The target is a cupin type-1 domain-containing protein from Sphingomonas sp. Root710.

Target sequence: MDLSECDAMTAKFCNDEQRSHVGLLAKAGSRTGGPSRLLFSMPGFSLAHIWFKSGFPLPLHAHDADCLYYVIGGSLRMGTQDLAAGDGFFVPSNVPYTYVAGEGGVELLEFRTSNSFDVTFPTIKRDYWEKLAKTMMAKQADWEGEERPARQFPDFG

Starting minibinder: DDDDDITIEIEKDDDGNKFIIIIFRSLRQFLEALGSRNAGRPALEYFLAALDDDDEDDEDIAEAVKFFPSLVKRLADKRRKLKENVIIIFKHE

This is the structural model for those sequences.
């Protein structure tokens, strides 16, 4: 499976400036910190498995499809909310969002109302991107040997 | 009672993003609030179990994921009726 087409950090529709900023993160090792795998794809729907390793600094971004996320391991922080296994969130098409992977990383399922993947970035300031790249570079050694968080699910009820 | 089962909070972060936070006690409660019938429960339980099974294969994953397209579409339809661009967070209590 070719995950490069489904990588949340790789933009299909970015302009040249945003491509340069995303390229800075790729050189800083974003793929090591955020491996992903497409699990299922059909017209109008796709499902990806995403592992963001400890402290992964996801840039603010939006997609051209509605996305439902379900945490299956570890934790993340979105706004003021800490989400753990069994929690999730829904992001409408073209609504910018971000979150930070917890200290033990986060493992997610991402359901989309499309089988193609784009990303747009409202933030154009280079300082923003350089800070993310520095964080990724500083984390590379930690990420290299990092294990997935334990998968824990709440009782269905 | 049903009102005690789901708490709804509204929040805005420092970047101006708006959130609706729905707090539930169990996955059944959440799925029922979205209008999902009990038929969705076995599929979700099966999918979660398949993720933990070392012997899982592509056929098991494909069967387990059949539940999610209808759930995601139902959420998207409900969200599309809102006029606000808002992220919905679902938290298990």
């Amino acid at each position: 499976m070719d995950l490069s087409e489904c990588d949340a950090m790789t933009a299909k529709f970015c302009n040249d400036e945003q491509r340069s900023h995303v390229g800075l993160l790729a050189k800083a090792g974003s793929r090591t910190g955020g491996p992903s795998r497409l699990l299922f794809s059909m017209p109008g729907f796709s499902l990806a498995h995403i592992w963001f390793k400890s402290g992964f600094p996801l840039p603010l971004h939006a997609h051209d499809a509605d996305c439902l996320y379900y945490v299956i391991g570890g934790s993340l922080r979105m706004g003021t909310q800490d989400l753990a296994a069994g929690d999730g969130f829904f992001v409408p098409s073209n609504v910018p969002y971000t979150y930070v992977a917890g200290e033990g990383g986060v493992e997610l399922l991402e359901f989309r109302t499309s089988n193609s993947f784009d990303v747009t970035f409202p933030t154009i300031k280079r300082d923003y991107w350089e800070k993310l790249a520095k964080t990724m570079m500083a984390k590379q050694a930690d990420w290299e040997g990092e294990e997935r968080p334990a998968r824990q699910f709440p009782d269905f009820g | 009672d049903d009102d005690d089962d789901i708490t709804i909070e509204i929040e805005k972060d420092d970047d101006g993003n708006k959130f609706i936070i729905i707090i539930f006690r169990s996955l059944r409660q959440f799925l029922e609030a979205l209008g999902s019938r009990n038929a969705g429960r076995p599929a979700l339980e099966y999918f979660l179990a398949a993720l933990d099974d070392d012997d899982e294969d592509d056929e098991d994953i494909a069967e387990a994921v059949k539940f999610f397209p209808s759930l995601v579409k139902r959420l998207a339809d409900k969200r599309r009726k809102l006029k606000e661009n808002v992220i919905i967070i679902f938290k298990h209590e």

All structures and binding effects here are computed estimates that only experiments could confirm.

Round 1 makes the binder replacements Arg41→Tyr, Leu44→Ala and Val86→Leu. In helix 2, Arg41 touches target Phe156 and hydrogen-bonds to the Gly157 backbone, while Leu44 has no steady partner. Loop residue Val86 grazes target Phe90 and Pro92. Predicted affinity goes sharply down. The variant cannot be placed reliably, so contacts offer no explanation.

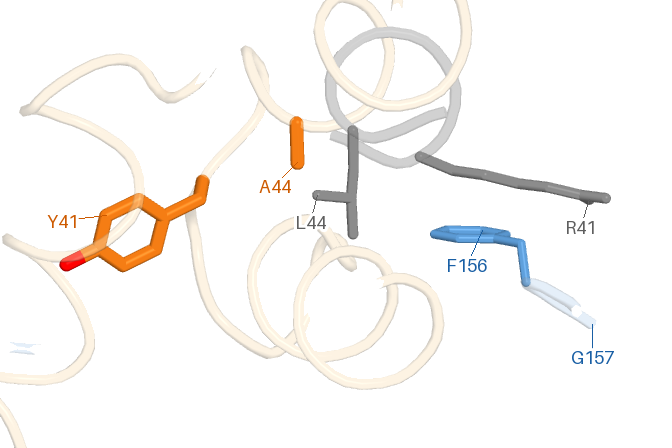
Arg41→Tyr and Leu44→Ala, overlaid on the earlier pose near target Phe156 and Gly157, with old side chains gray, new ones orange and target residues blue. In every panel, a dashed line is a polar contact in that particular model; the text counts only contacts that most of the models share.

Round 2 tries Phe19→Trp, Arg28→Gln and Ile89→His. Phe19 in strand 2 touches target Met78, Arg28 in helix 1 holds Phe156 and Gly157, and Ile89 in strand 3 lies against Met78, Gln81 and Leu83. As a variant of the running best, this is predicted to be a much weaker binder. Its pose is uncertain, but polar histidine may suit that largely greasy patch poorly.

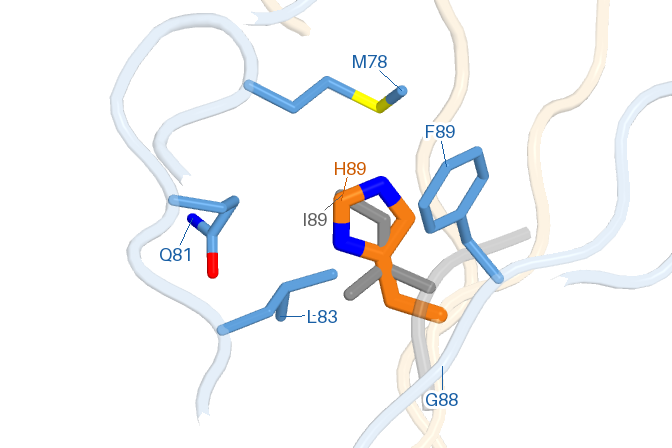
Ile89→His beside target Met78, Gln81 and Leu83.

Round 3 brings Phe19→His, Leu44→Arg and Lys91→Glu. Phe19 meets target Met78, Leu44 has no regular contact, and Lys91 in strand 3 hydrogen-bonds to target Gln81 and the Asp82 backbone while touching Asp87. Swap these in and the modelled binder ends up far weaker. No dependable pose emerges, though a carboxylate near those aspartates could be repelled.

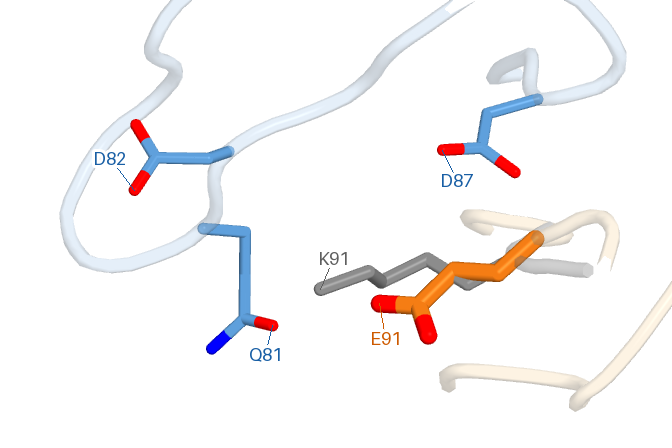
Lys91→Glu near target Gln81, Asp82 and Asp87.

Round 4 combines Ile21→Met, Phe24→Met and Phe90→Leu. In strand 2, Ile21 touches target Gln81 and Phe24 brushes Gly86. Binder Phe90 pairs its backbone with target Gly88 and leans on Phe89. Computed affinity drops. The pose is unresolved, so lost aromatic packing is only a guess at the cause.

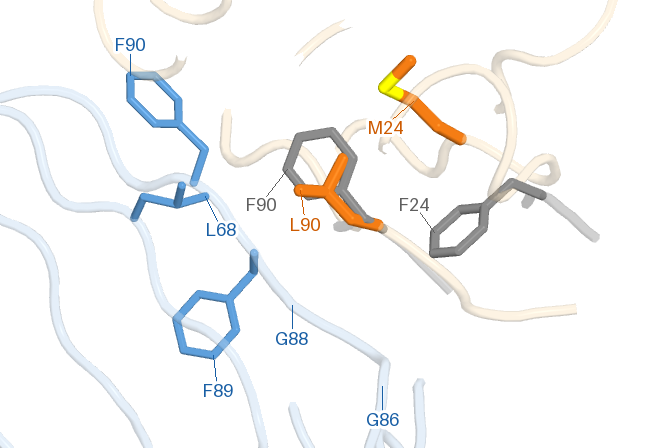
Phe90→Leu and Phe24→Met around target Gly86, Gly88 and Phe89.

Round 5 tests Glu11→Asn, Val72→Met and Lys91→Leu. Glu11 in strand 1 hydrogen-bonds to target Thr80 and Gln81, Val72 in helix 3 touches Leu68 and Phe111, and Lys91 bonds to Gln81 and Asp82. This version of the running best is expected to bind more weakly. Met72 spreads across target Asp66, Cys67, Leu68, Phe90 and Thr113, but Asn11 and Leu91 make none of the old hydrogen bonds, which probably outweighs the extra packing.

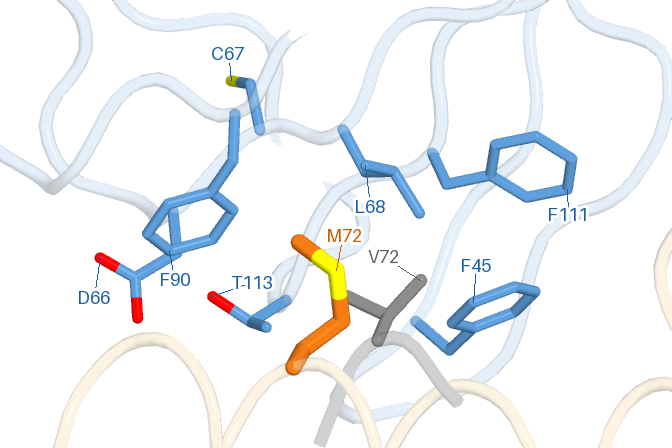
Val72→Met among target Asp66, Leu68, Phe90 and Thr113.

Round 6 introduces Ser26→Arg, Leu44→Phe and Glu45→Trp. Loop residue Ser26 skims target Asp155 through Gly157, Leu44 lacks a steady contact, and its neighbor Glu45 touches Phe156. With these in, the binder comes out weaker in the prediction. There is no trustworthy pose, though added bulk might crowd the target's C-terminal tail.

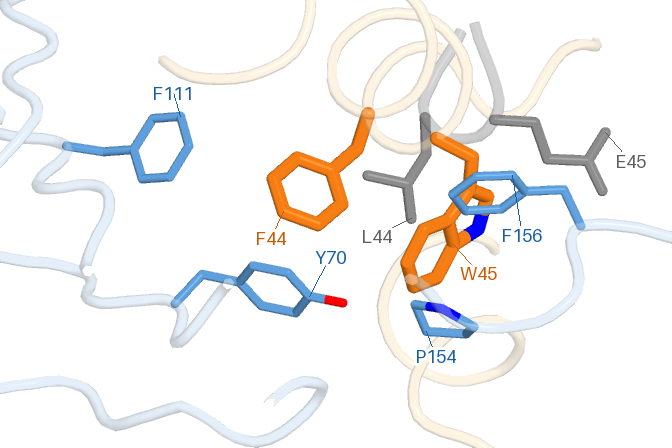
Glu45→Trp and Leu44→Phe near target Tyr70, Pro154 and Phe156.

Round 7 makes Leu48→Tyr, Ala76→Lys and Asn85→Asp. Leu48 in helix 2 touches target Phe153, Ala76 in helix 3 touches Asp66, and loop residue Asn85 touches Val95. Predicted affinity goes sharply up, and all three carry forward in the new running best.

Tyr48 reaches target Tyr70, Ile72 and Arg151 through Pro154, hydrogen-bonding to the Gln152 backbone. Lys76 forms a salt bridge with target Asp66 and touches Phe90, while Asp85 only grazes Pro92. A ring bridging sheet and tail and a matched charge are both plausible contributors, but neither is tested alone.

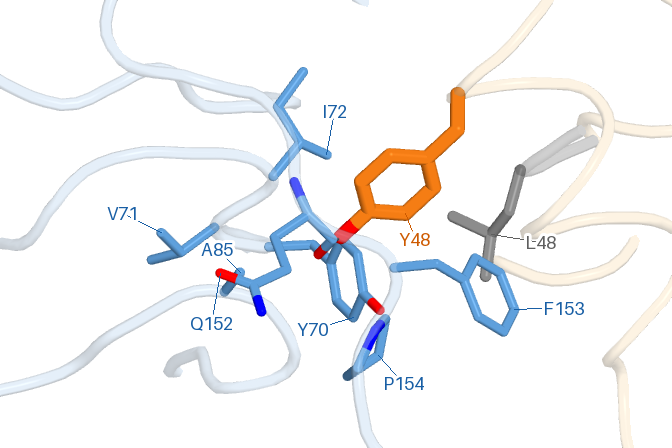
Leu48→Tyr among target Tyr70, Ile72, Gln152 and Phe153.

Round 8 tries Arg28→Asn, Arg41→Gln and Pro69→Lys. Arg28 now touches target Phe156 and Gly157, Arg41 touches Phe153 and Phe156, and Pro69 in helix 3 meets Phe111. As a variant of the running best, this is a stronger binder by prediction, and it takes over with all three replacements.

Asn28 adds hydrogen bonds to the target backbone at Phe156 and Gly157, and binder Ser26 gains one to Phe156. Gln41 keeps both aromatic partners, while Lys69 only brushes target Pro43 and Gly44. A closer polar grip on the tail may explain the gain, though the credit cannot be divided.

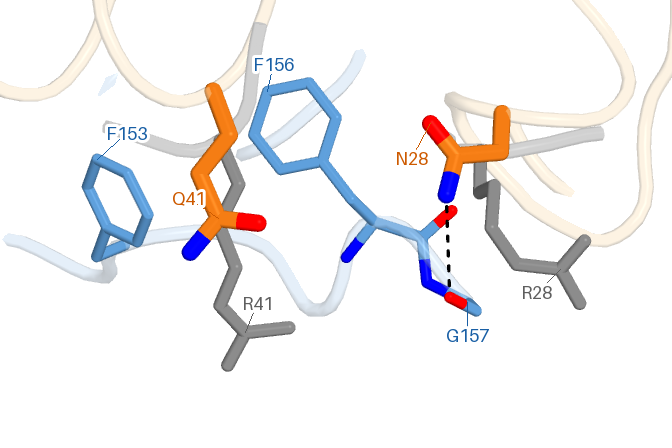
Arg28→Asn and Arg41→Gln beside target Phe153, Phe156 and Gly157.

Round 9 brings Asp52→Glu, Phe90→Lys and Lys91→Leu. Asp52 in helix 2 grazes target Arg151. Binder Phe90 pairs with target Gly88 and touches Leu68, Asp87 and Phe89, while Lys91 bonds to Gln81 and Asp82. Swap these in and the binder is expected to end up much weaker.

Glu52 gains a salt bridge to target Arg151. However, Lys90 takes over Lys91's partners, and binder Ile87 loses target Val91 and Val95. Strand 3 appears to slip by one residue, giving up the aromatic anchor.

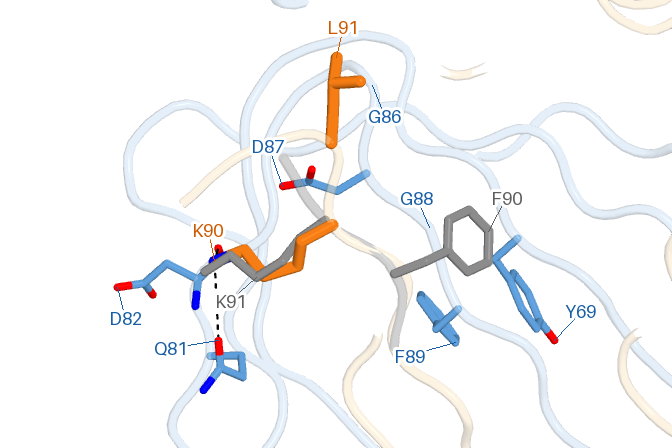
Phe90→Lys and Lys91→Leu near target Gln81, Asp82, Asp87 and Gly88.

Round 10 combines Leu44→Val, Lys69→Tyr and Ile89→Thr. Leu44 by now nestles among target Tyr70, Phe153, Pro154 and Phe156. Lys69 skims Pro43 and Gly44, and Ile89 covers Met78, Gln81 and Leu83. Modelled affinity falls. The pose shifts, with Tyr69 finding target Phe45, Thr89 moving to Phe89 and Val44 losing steady contact. The smaller side chains at 44 and 89 probably underfill their hydrophobic sites.

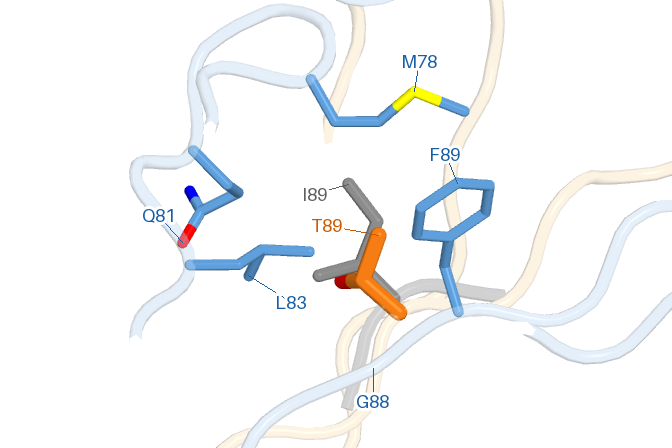
Ile89→Thr near target Met78, Gln81, Leu83 and Phe89.

Round 11 changes helix 3 with Phe68→Leu, Leu71→Phe and Val72→Met. Phe68 spans target Phe45, Leu68 and Phe111 through Thr113, Leu71 touches Leu68, and Val72 touches Phe90. Relative to the running best, this is predicted to be a weaker binder. Met72 reaches more widely and Phe71 keeps the same partner, but binder Leu68 retains only target Phe45 and Phe111. Losing the ring's broad coverage is a likely cost.

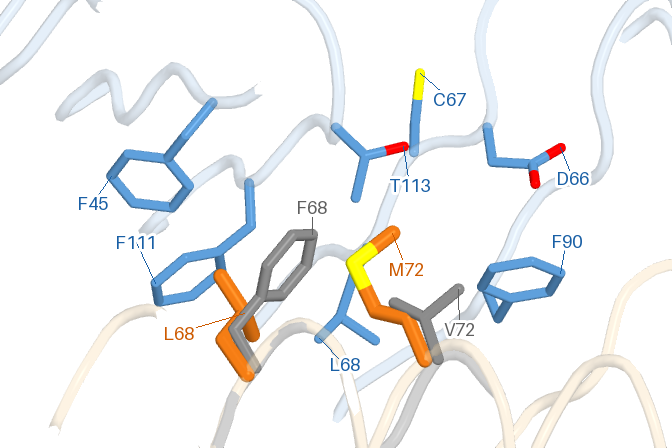
Phe68→Leu and Val72→Met against target Phe45, Leu68, Phe90 and Phe111.

Round 12 tests Leu31→Phe, Val72→Met and Arg79→Ile. Leu31 in helix 1 touches target Phe156, Val72 touches Phe90, and Arg79 in helix 3 rests on Phe90 and Pro92. Put these in and the modelled binder holds about as well as the running best, which stays. Met72 adds target Leu68 and Phe111 through Thr113, Ile79 keeps arginine's partners, and Phe31 only grazes Phe156. Gains and losses may cancel, and Met72 seems tolerable.

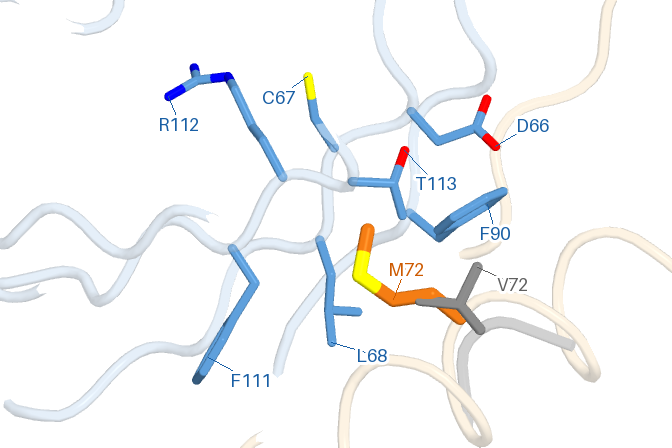
Val72→Met among target Leu68, Phe90, Phe111 and Thr113.

Round 13 makes Phe68→Leu, Arg79→Ile and Phe90→Lys. Phe68 covers the target patch around Phe45 and Phe111, Arg79 meets target Phe90 and Pro92, and binder Phe90 pairs with Gly88. Computed affinity goes down. Binder Leu68 keeps only target Phe111, Ile79 loses Pro92, and Lys90 again turns to Gln81, Asp82 and Asp87. Since Ile79 was tolerated in round 12, the missing rings are the likelier causes.

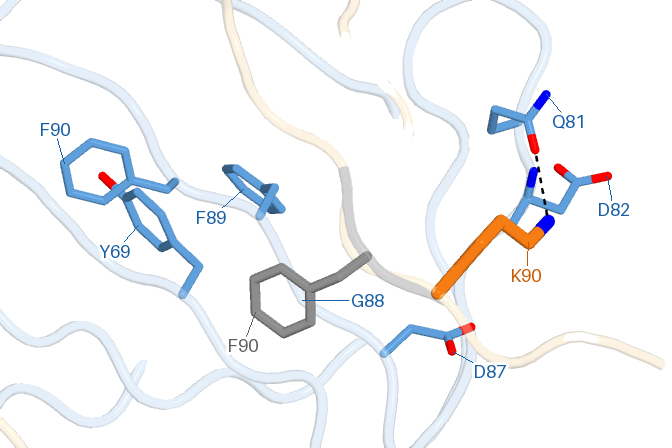
Phe90→Lys near target Gln81, Asp82 and Asp87.

Round 14 tries Leu44→Arg, Leu51→Phe and Val65→Leu. Leu44 sits between target Tyr70 and the tail. Leu51 in helix 2 touches Leu39, His49, Leu109 and Arg151, with a backbone hydrogen bond to Arg37, and Val65 in helix 3 touches Phe45. This variant of the running best is expected to bind far more weakly.

Leu65 adds target Phe40, and Phe51 trades Arg37 and Arg151 for Ile72. Arg44 makes no steady contact, suggesting that a long, charged side chain cannot stand in for leucine among those aromatics.

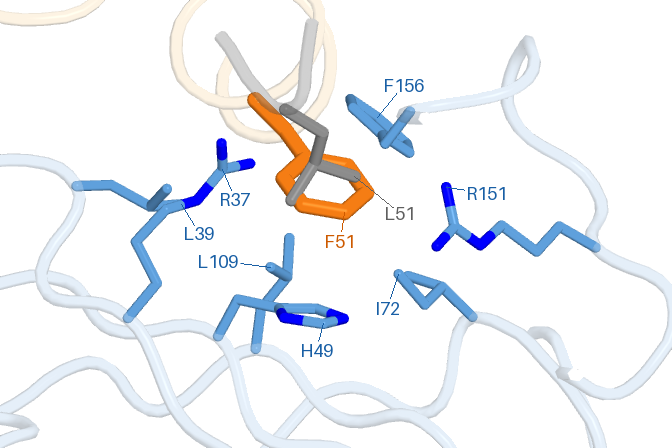
Leu51→Phe among target Leu39, His49, Ile72 and Leu109.

Round 15 introduces Glu11→Asp, Phe47→Tyr and Ile88→Phe. Glu11 hydrogen-bonds to target Thr80 and Gln81, Phe47 in helix 2 lies on Phe45, Leu47 and Phe111, and Ile88 in strand 3 pairs with target Phe90. Swap these in and the binder ends up much weaker in the model.

Phe88 preserves the pairing, but the shorter Asp11 loses target Gln81, and Tyr47 leaves its former partners for Leu109. The added hydroxyl may be unwelcome in that nonpolar site.

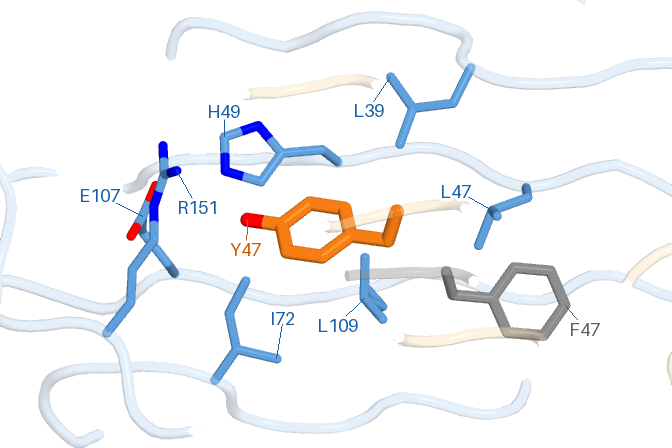
Phe47→Tyr near target Leu39, Leu47 and Leu109.

Round 16 brings Gln41→His, Leu75→His and Ile88→Thr. Gln41 touches target Phe153 and Phe156, while Leu75 in helix 3 and Ile88 both rest on target Phe90. Predicted affinity falls steeply. No reliable pose results, but surrounding that target ring with more polar side chains could weaken its burial.

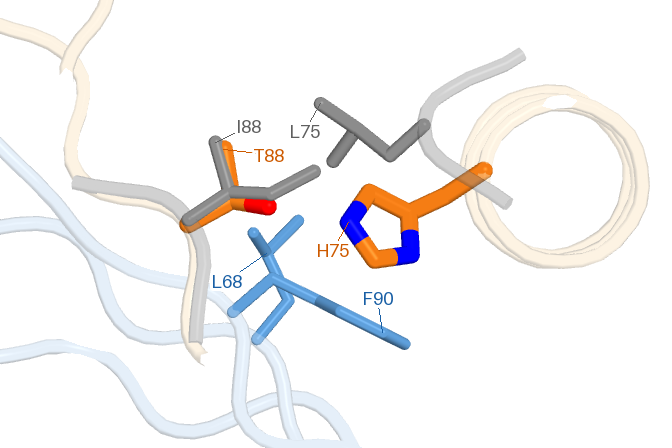
Ile88→Thr and Leu75→His near target Leu68 and Phe90.

The overall best is the round 8 design, carrying Arg28→Asn, Arg41→Gln, Leu48→Tyr, Pro69→Lys, Ala76→Lys and Asn85→Asp. It has a confidently modelled interface and is predicted to bind far better than the start.

Final sequence: DDDDDITIEIEKDDDGNKFIIIIFRSLNQFLEALGSRNAGQPALEYFYAALDDDDEDDEDIAEAVKFFKSLVKRLKDKRRKLKEDVIIIFKHE

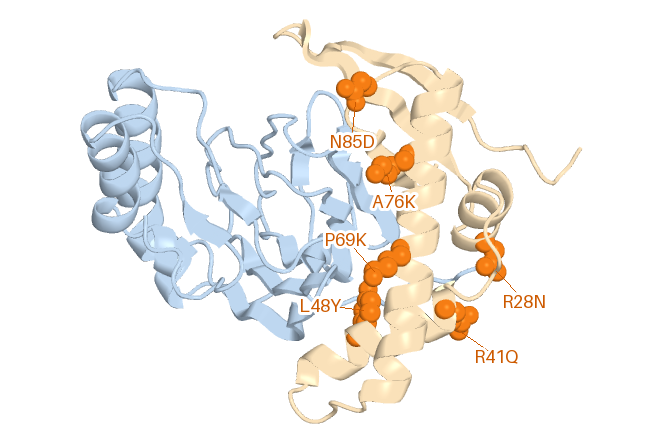
The final complex, with the target pale blue, the binder pale orange and side chains that differ from the start as orange spheres.

Bearing in mind that replacements always came in groups, the predictions favor a binder that pairs with the target's Gly88 to Phe90 strand through hydrophobic Ile88, Ile89 and Phe90, with Lys91 and Glu11 hydrogen-bonding around target Gln81. On the helices, they favor Phe47 and Phe68 over target Phe45 and Phe111, and a positive residue at 76 facing Asp66. The target's tail appears best held by Leu44, Tyr48 and small polar side chains at 26 and 28, with glutamine at 41.

They disfavor replacing Leu44, shrinking the binder's rings at 68 and 90, adding polarity at 47, 75, 88 or 89, and giving up the hydrogen bonds at 11 and 91. Extra contacts alone, such as those of Met72, bring no evident gain in predicted binding.